# Mutating a nanobody against nitrous-oxide reductase

The target is nitrous-oxide reductase from Betaproteobacteria, possibly a single domain of it. The site consists mostly of loops, with some strand residues alongside.

Target sequence: MDTKRRKLLCWGAAGMAALMAGARAAAADAPRIQVTARKFQFTPNPIVIPRGVDVILEITAVDFMHGFSVPELKFRTDLMPGRVTRIPLRINHAGPVDFLCDNFCGDGHEEMNGRILVTA

Starting nanobody (VHH): EVQLVESGGGLVQPGRSLTLSCAASGFDLTEFNFGWYRQAPGKQRELVAAISGQSIYYADSVKGRFTISRDNAKNSIYLQMNSLRPEDTALYYCAARRFGKRGRYWGQGTQVTVSS

This is the structural model for those sequences.
């Protein structure tokens, strides 16, 4: 039934990363990358990950609700303050992948974005 | 053509309640998140409340007093404001963001004045 498609369906676009649907499936031995979201930035930016390696982004919103959207991967989630959001992630092509906050950030006129840099 | 139109503002006494409405014509509400902002004279616009799917956020200054909700059937977003205080006096704006996209849509605002 759910062979490789648990939460988000990839278009089948070549080189697209597979999003891990099971939150617990990759947690134990994957490198964890700490990310902080606050108005008007993600830290670190860029977020550096190795190509083809399962990692877990652990994102903390320190002020208010943010969003984490990666349009290339057709993935988004809310980042609620007071908890750590864990995102299993694997990207099989090198180069930059854009992300943005798609929730409201402060006084409403700043854009909050960044890049995942996938190293060869 | 997308449009946000706020209504429900007015002059009220401290301790009273108001409900603001935001009519969101031209929107598929399942593709957007929504927020209420306010701007008092001489101050920066501030986020008051936001609703994103099932996630809800409130600014500390309004927690326990204000409630954001939406009604997809009526294409409307609401802000119930209870126990109003003079410092809640502001122009209140409805705002929308499409998931995964940049940019915001804004209404023209509705005035709330809380005064004795």
């Amino acid at each position: 039934m759910d062979t490789k498609r648990r939460k988000l369906l990839c278009w089948g676009a070549a080189g697209m990363a597979a999003l891990m649907a099971g939150a617990r499936a990759a947690a134990a031995d994957a490198p964890r990358i700490q990310v902080t979201a606050r108005k008007f930035q993600f830290t670190p930016n860029p977020i550096v990950i190795p190509r083809g390696v399962d990692v877990i982004l652990e994102i903390t919103a320190v002020d208010f609700m943010h969003g984490f959207s990666v349009p290339e991967l057709k993935f988004r989630t809310d980042l609620m303050p007071g908890r750590v959001t864990r995102i299993p992630l694997r990207i099989n092509h090198a180069g930059p992948v854009d992300f943005l906050c798609d929730n409201f950030c402060g006084d409403g006129h700043e854009e909050m974005n960044g890049r995942i840099l996938v190293t060869a | 053509e997308v449009q946000l139109v706020e209504s429900g503002g007015g002059l009220v006494q401290p301790g009273r309640s108001l409900t603001l409405s935001c009519a969101a014509s031209g929107f598929d509400l399942t593709e957007f998140n929504f927020g209420w902002y306010r701007q008092a004279p001489g101050k920066q616009r501030e986020l008051v409340a936001a609703i994103s799917g099932q996630s809800i956020y409130y600014a500390d200054s309004v927690k326990g007093r204000f409630t954001i909700s939406r009604d997809n059937a009526k294409n409307s977003i609401y802000l119930q404001m209870n126990s109003l205080r003079p410092e809640d006096t502001a122009l209140y704006y409805c705002a929308a963001r499409r998931f995964g996209k940049r940019g915001r849509y804004w209404g023209q605002g509705t005035q709330v004045t809380v005064s004795s």

Numbering is sequential along each chain, not an antibody scheme. All structures and binding effects here are computed rather than measured. Each design is built from and compared with the parent, the best design so far.

## Design 1: G100Y, K101T

Carrying G100Y and K101T, the nanobody is predicted to bind more strongly than the start. In CDR3, Y100 keeps glycine's backbone hydrogen bond to target D102, adds packing against target P71, K74, F75 and R76, and hydrogen-bonds to the K74 backbone. Position 101 hardly meets the target, so tyrosine is the likelier contributor, though untested alone. Both mutations are kept.

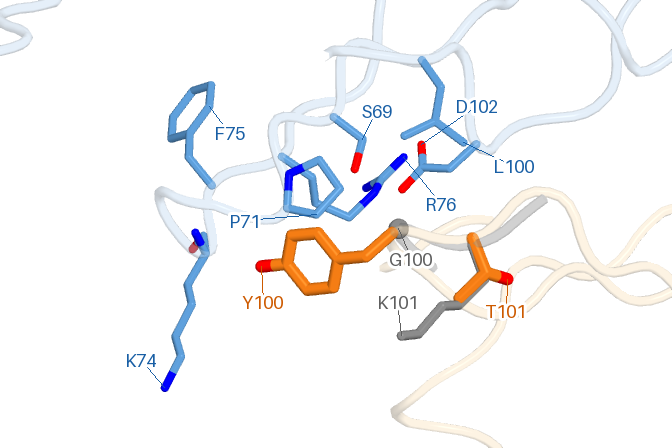
G100Y and K101T near target K74, F75, R76 and D102, with old side chains gray, new ones orange and target residues blue. Each close-up shows one of several predicted models, with close polar atoms joined by dashes; the description keeps to bonds found in a majority of the models.

## Design 2: N33L, S55I

N33L and S55I are evaluated next, and modelled binding is far looser than the parent's. In CDR1, leucine still contacts target F104 but cannot reproduce N33's hydrogen bond to the target D102 backbone. In CDR2, isoleucine reaches target M80 but forfeits S55's bond to target D78. Extra packing apparently cannot replace these polar contacts. The parent stays.

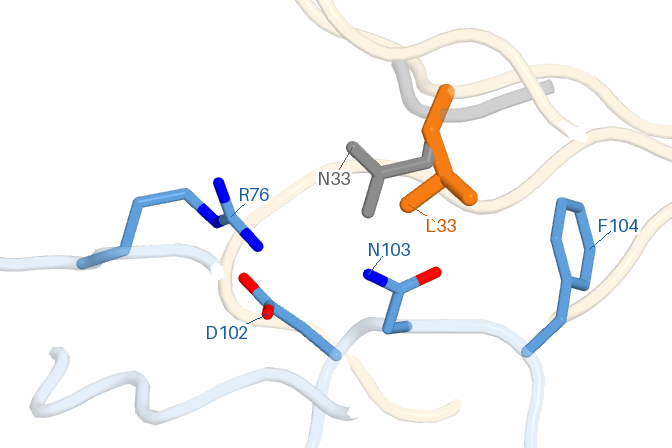
N33L beside target D102, N103 and F104.

## Design 3: N33Y, R102L

With N33Y and R102L, binding drops sharply, per model. The parent's N33 bonds to target D102 and its R102 rests against target N113, but the variant cannot be placed reliably. Tyrosine may be too bulky for position 33. Neither mutation is kept.

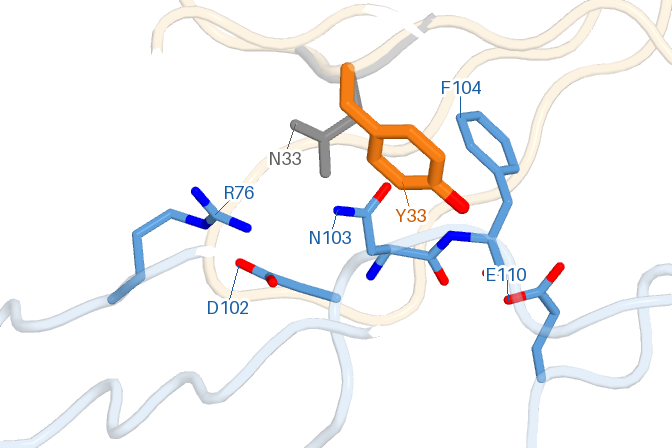
N33Y laid onto the parent's pose, near target D102, N103 and F104.

## Design 4: N33V, G35W, I56F

For N33V, G35W and I56F, the computed call is greatly weakened binding. No dependable complex emerges. Valine lacks N33's hydrogen-bonding amide, and tryptophan may crowd target F104, which G35 only grazes. Binder I56 had little contact to lose. All three are dropped.

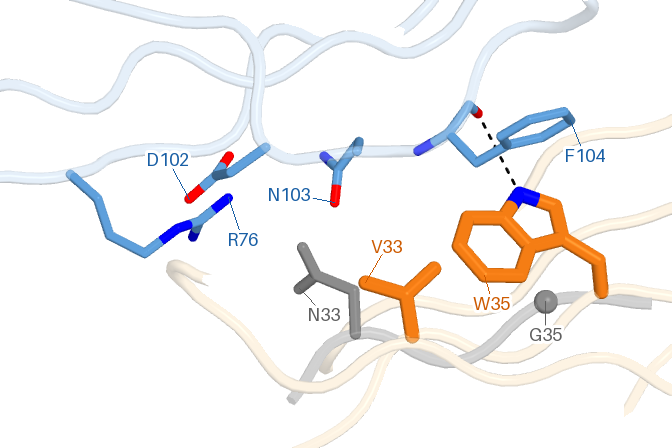
N33V and G35W with target D102, N103 and F104.

## Design 5: N33Q, S52A

Carrying N33Q and S52A, the nanobody is expected to bind far more weakly than the parent. Its placement is uncertain. Glutamine retains the amide but may overshoot the target D102 backbone, while alanine removes the hydroxyl that bonds to target D78. Either could matter, and the parent stands.

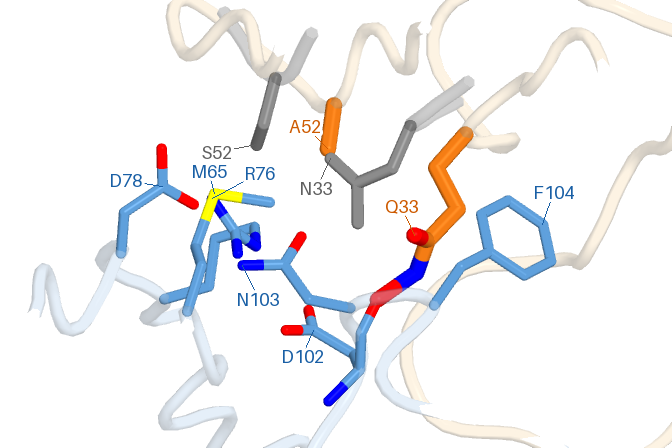
N33Q and S52A near target D78, D102 and N103.

## Design 6: F34M, Y100F

F34M and Y100F give a binder modelled as about as tight as the parent. Position 34 remains marginal to the interface. F100 preserves the packing on target P71, K74, F75 and R76 without the bond to K74, suggesting that the ring matters more than its hydroxyl. The parent is retained.

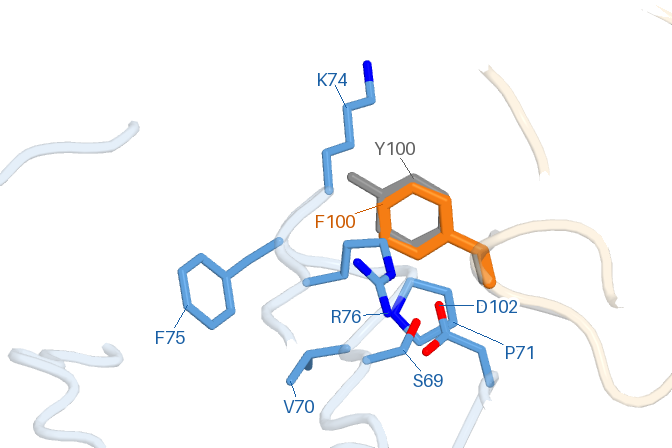
Y100F against target P71, K74, F75 and R76.

## Design 7: R97N, Y100N, R102Y

With R97N, Y100N and R102Y, predicted binding drops. N97 trades arginine's bonds to the target C101 and N103 backbones for bonds to target D102 and H109. N100 bonds to target S69 but gives up the aromatic packing. Y102 spreads over target L100, H109, E110 and N113, apparently without compensating. None is kept.

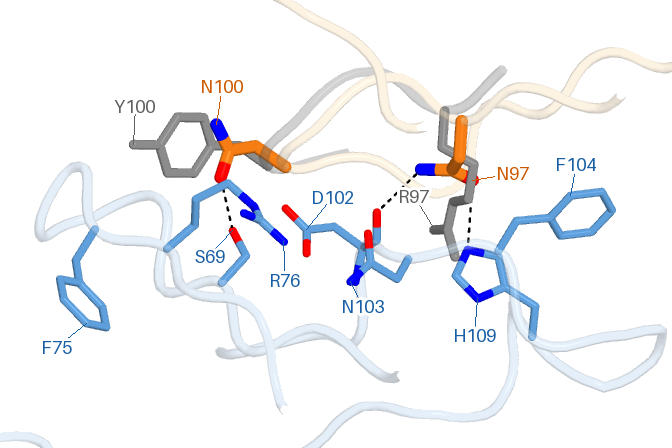
Y100N and R97N near target S69, D102 and H109.

## Design 8: S55T, T101L, R102I

For S55T, T101L and R102I, the computed call is weaker binding than the parent's. T55 keeps the bond to target D78 and adds packing on target M65 and M80, L101 stays peripheral, and position 102 shifts from target N113 to L100 and E111. These contacts do not explain the decline. The parent stays.

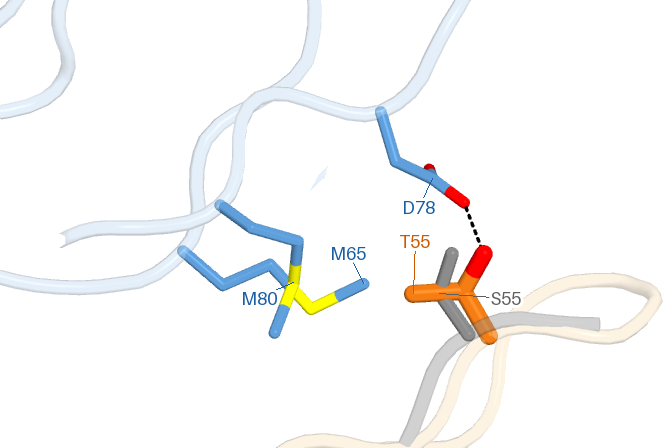
S55T beside target M65, D78 and M80.

## Design 9: Q54V, S55N, Y57D

Carrying Q54V, S55N and Y57D, the nanobody is predicted to be a stronger binder than the parent. N55 holds the bond to target D78 and reaches target M80. D57 loses tyrosine's contact with target M80 and P81, but stays against target F64 and M65 and bonds to the M65 backbone. Position 54 makes no lasting contact either way.

Framework L47 also gains packing on target F64, C105 and G106, so the nanobody may sit more snugly. The three mutations share the credit and enter the parent.

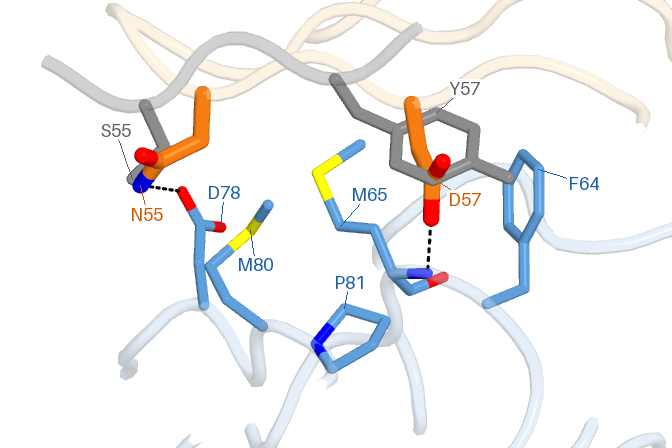
Y57D and S55N with target F64, M65, D78 and M80.

## Design 10: I56M, D57M

I56M and D57M yield modelled binding about as tight as the parent's. Position 56 stays at the fringe. M57 loses the bond to the target M65 backbone but lies against target F64, M65 and P81, so aspartate seems replaceable. Neither mutation is adopted.

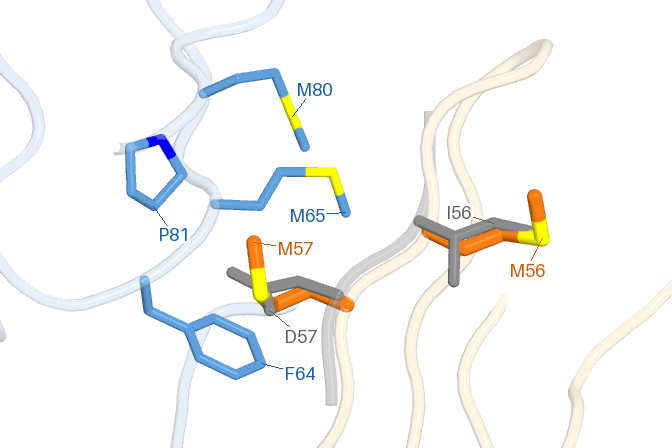
D57M and I56M near target F64, M65, M80 and P81.

## Design 11: D57Y, R97K, R102N

With D57Y, R97K and R102N, binding falls, per model. Y57 regains target P81 but loses the bond to target M65. K97 packs along target D102 to F104 without arginine's backbone bonds, while N102 still touches target E111. The missing hydrogen bonds and reduced packing by binder L47 may account for the fall. The parent stands.

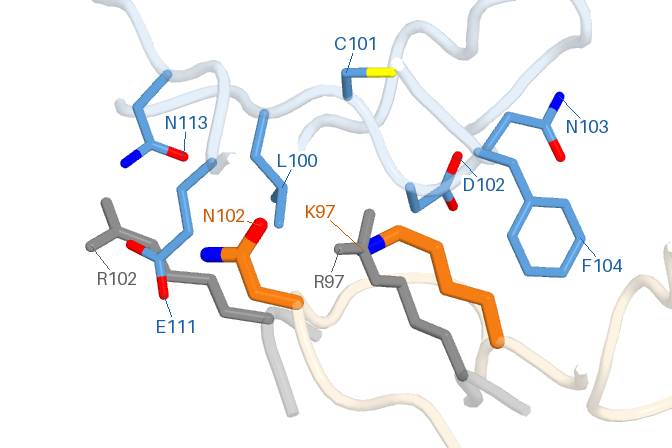
R97K and R102N near target C101, N103 and E111.

## Design 12: Y58I, A96P

For Y58I and A96P, the computed call is much weaker binding. The original residues only brush target F64 and F104, respectively, and the variant has no trustworthy pose, so contacts explain little. Proline may distort the base of CDR3. Both are discarded.

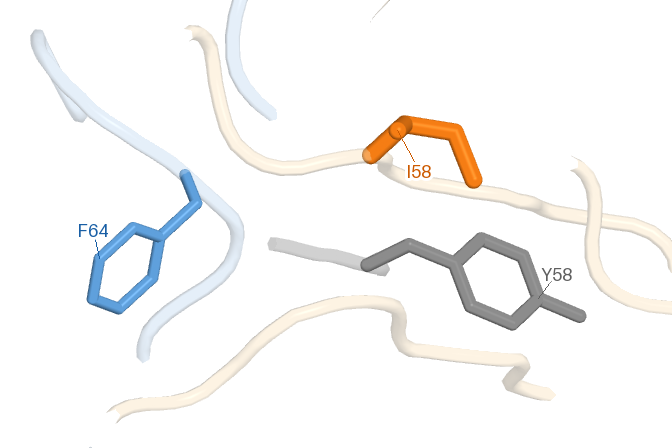
Y58I beside target F64.

## Design 13: D57Y, R97K

Carrying D57Y and R97K, the nanobody is expected to bind more weakly than the parent. Bonds to the target M65, C101 and N103 backbones disappear as in design 11, so a decline does not require R102N. Lysine keeps the charge but apparently cannot stand in for arginine's branched hydrogen-bonding group, although D57Y may also contribute. Neither is kept.

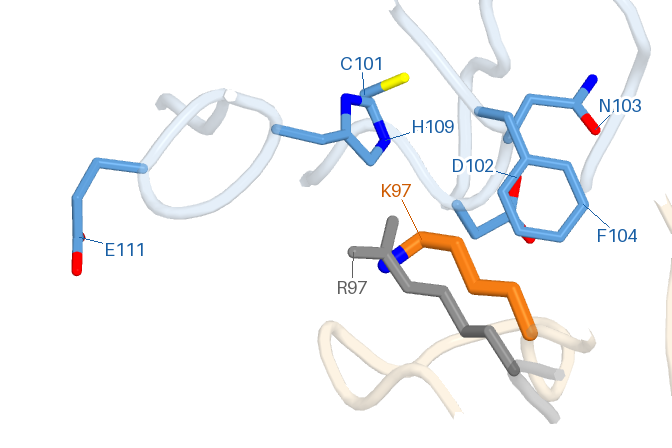
R97K with target C101, D102, N103 and F104.

## Design 14: N33K, R97N, Y100L

N33K, R97N and Y100L produce a binder modelled as far looser than the parent. All three original residues bond to the backbone of the target's C101 to N103 stretch. Replacing them together plausibly undoes that grip, though no reliable pose is available to show it. The parent stays.

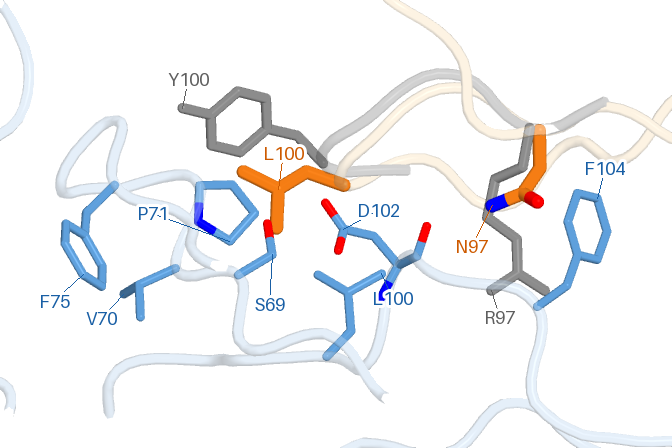
Y100L and R97N laid onto the parent's pose, near target F75, D102 and F104.

## Design 15: S52R, D57Y, R104K

With S52R, D57Y and R104K, predicted binding drops steeply. R52 loses serine's bonds to target D78 and N103 and brings positive charge near target R76, probably causing repulsion. Y57 retains only target F64, and K104 bonds to the target G108 backbone but leaves target F104. All are dropped.

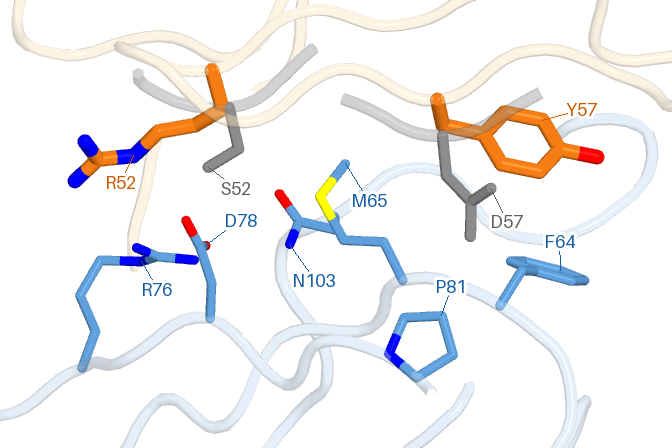
S52R and D57Y near target F64, M65, R76 and D78.

## Design 16: I56A, F99L

For I56A and F99L, the computed call is improved binding over the parent. Position 56 still only skims target M65 and M80, and L99 rests on target R76 as phenylalanine did. Binder R104 gains a salt bridge to target E111, perhaps through a small rearrangement, but local contacts do not explain the gain. Both mutations are kept.

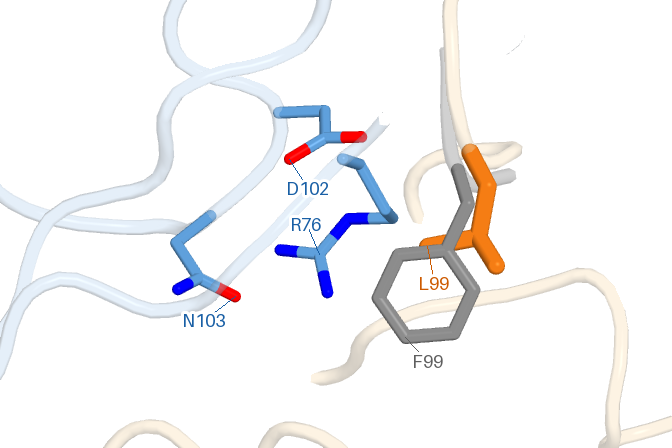
F99L beside target R76, D102 and N103.

## Design 17: G35I, D57F

Carrying G35I and D57F, the nanobody is predicted to bind far more weakly than the parent. It cannot be positioned with confidence. Phenylalanine cannot form D57's bond to target M65, but design 10 tolerates that loss, so crowding of target F104 by I35 seems the likelier cause. The parent stands.

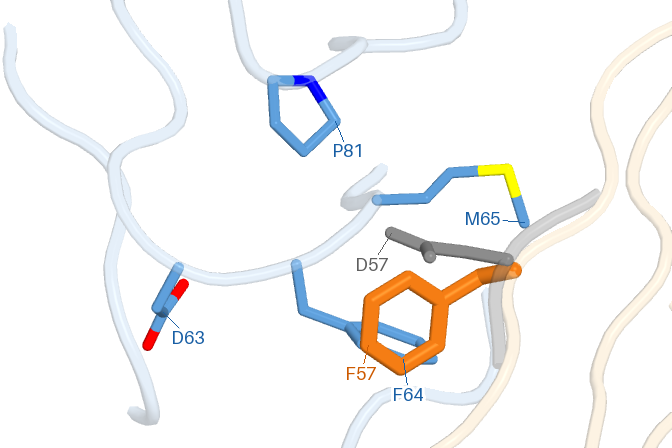
D57F laid onto the parent's pose, near target F64, M65 and P81.

## Design 18: S52A, R97K, Y100F

S52A, R97K and Y100F result in looser modelled binding than the parent's. Packing at these positions largely survives, but their respective hydrogen bonds to target D78, C101 and K74 vanish, as does R97's salt bridge to target E111. Since design 6 tolerates Y100F, suspicion falls on the other two. None is kept.

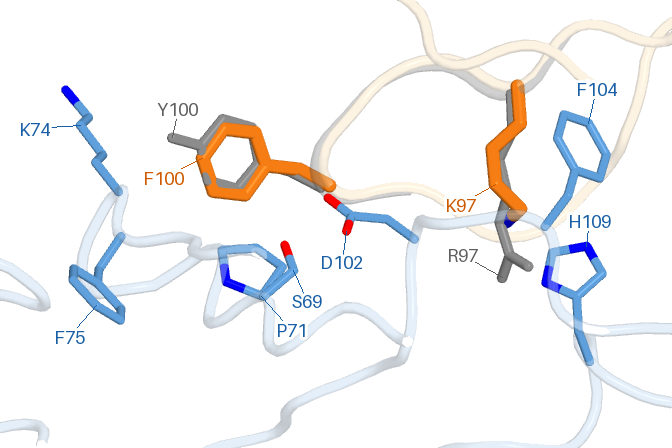
Y100F and R97K near target K74, F75, D102 and H109.

## Design 19: D57F, L99R, R102P

With D57F, L99R and R102P, binding falls sharply, per model. F57 loses the bond to target M65, R99 puts like charge beside target R76, and P102 touches target L100 instead of E111. Binder positions 97, 102 and 104 all lose their salt bridges to target E111, suggesting a substantial electrostatic cost. All three mutations are rejected.

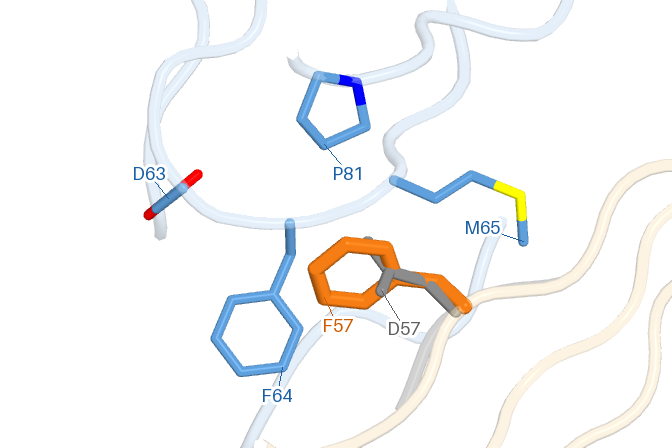
D57F with target D63, F64, M65 and P81.

## The final design

Design 16 is the best overall, carrying Q54V, S55N, I56A, Y57D, F99L, G100Y and K101T. It is predicted to bind far better than the start, with a confidently modelled interface.

Final sequence: EVQLVESGGGLVQPGRSLTLSCAASGFDLTEFNFGWYRQAPGKQRELVAAISGVNADYADSVKGRFTISRDNAKNSIYLQMNSLRPEDTALYYCAARRLYTRGRYWGQGTQVTVSS

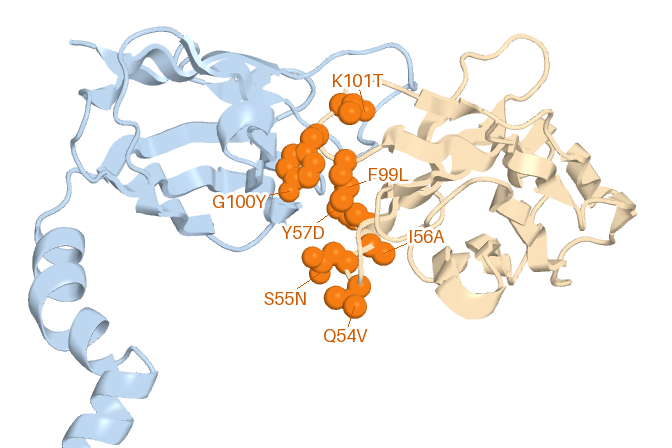
The final complex, with the target pale blue, the binder pale orange and side chains that differ from the start as orange spheres.

## What this target wants

The predictions favor a binder that surrounds target F104 and hydrogen-bonds to the neighboring loop backbone. Binder N33 and R97 supply those bonds, Y37, L47, A50 and A95 supply packing, and R97, R102 and R104 pair with target E111. They also favor an aromatic ring at binder position 100, against target P71 and K74 to R76, with an uncharged, hydrophobic residue at 99.

In CDR2, the favored residues facing target D78 are small and polar: serine at 52, and asparagine or serine at 55. Aspartate or methionine at 57 suits target F64 and M65.

Because the mutations come in groups, individual effects remain inferences. Still, the predictions argue against replacing binder N33 or R97, adding bulk at G35, introducing proline at 96 or 102, and placing arginine at 52 or 99, close to target R76.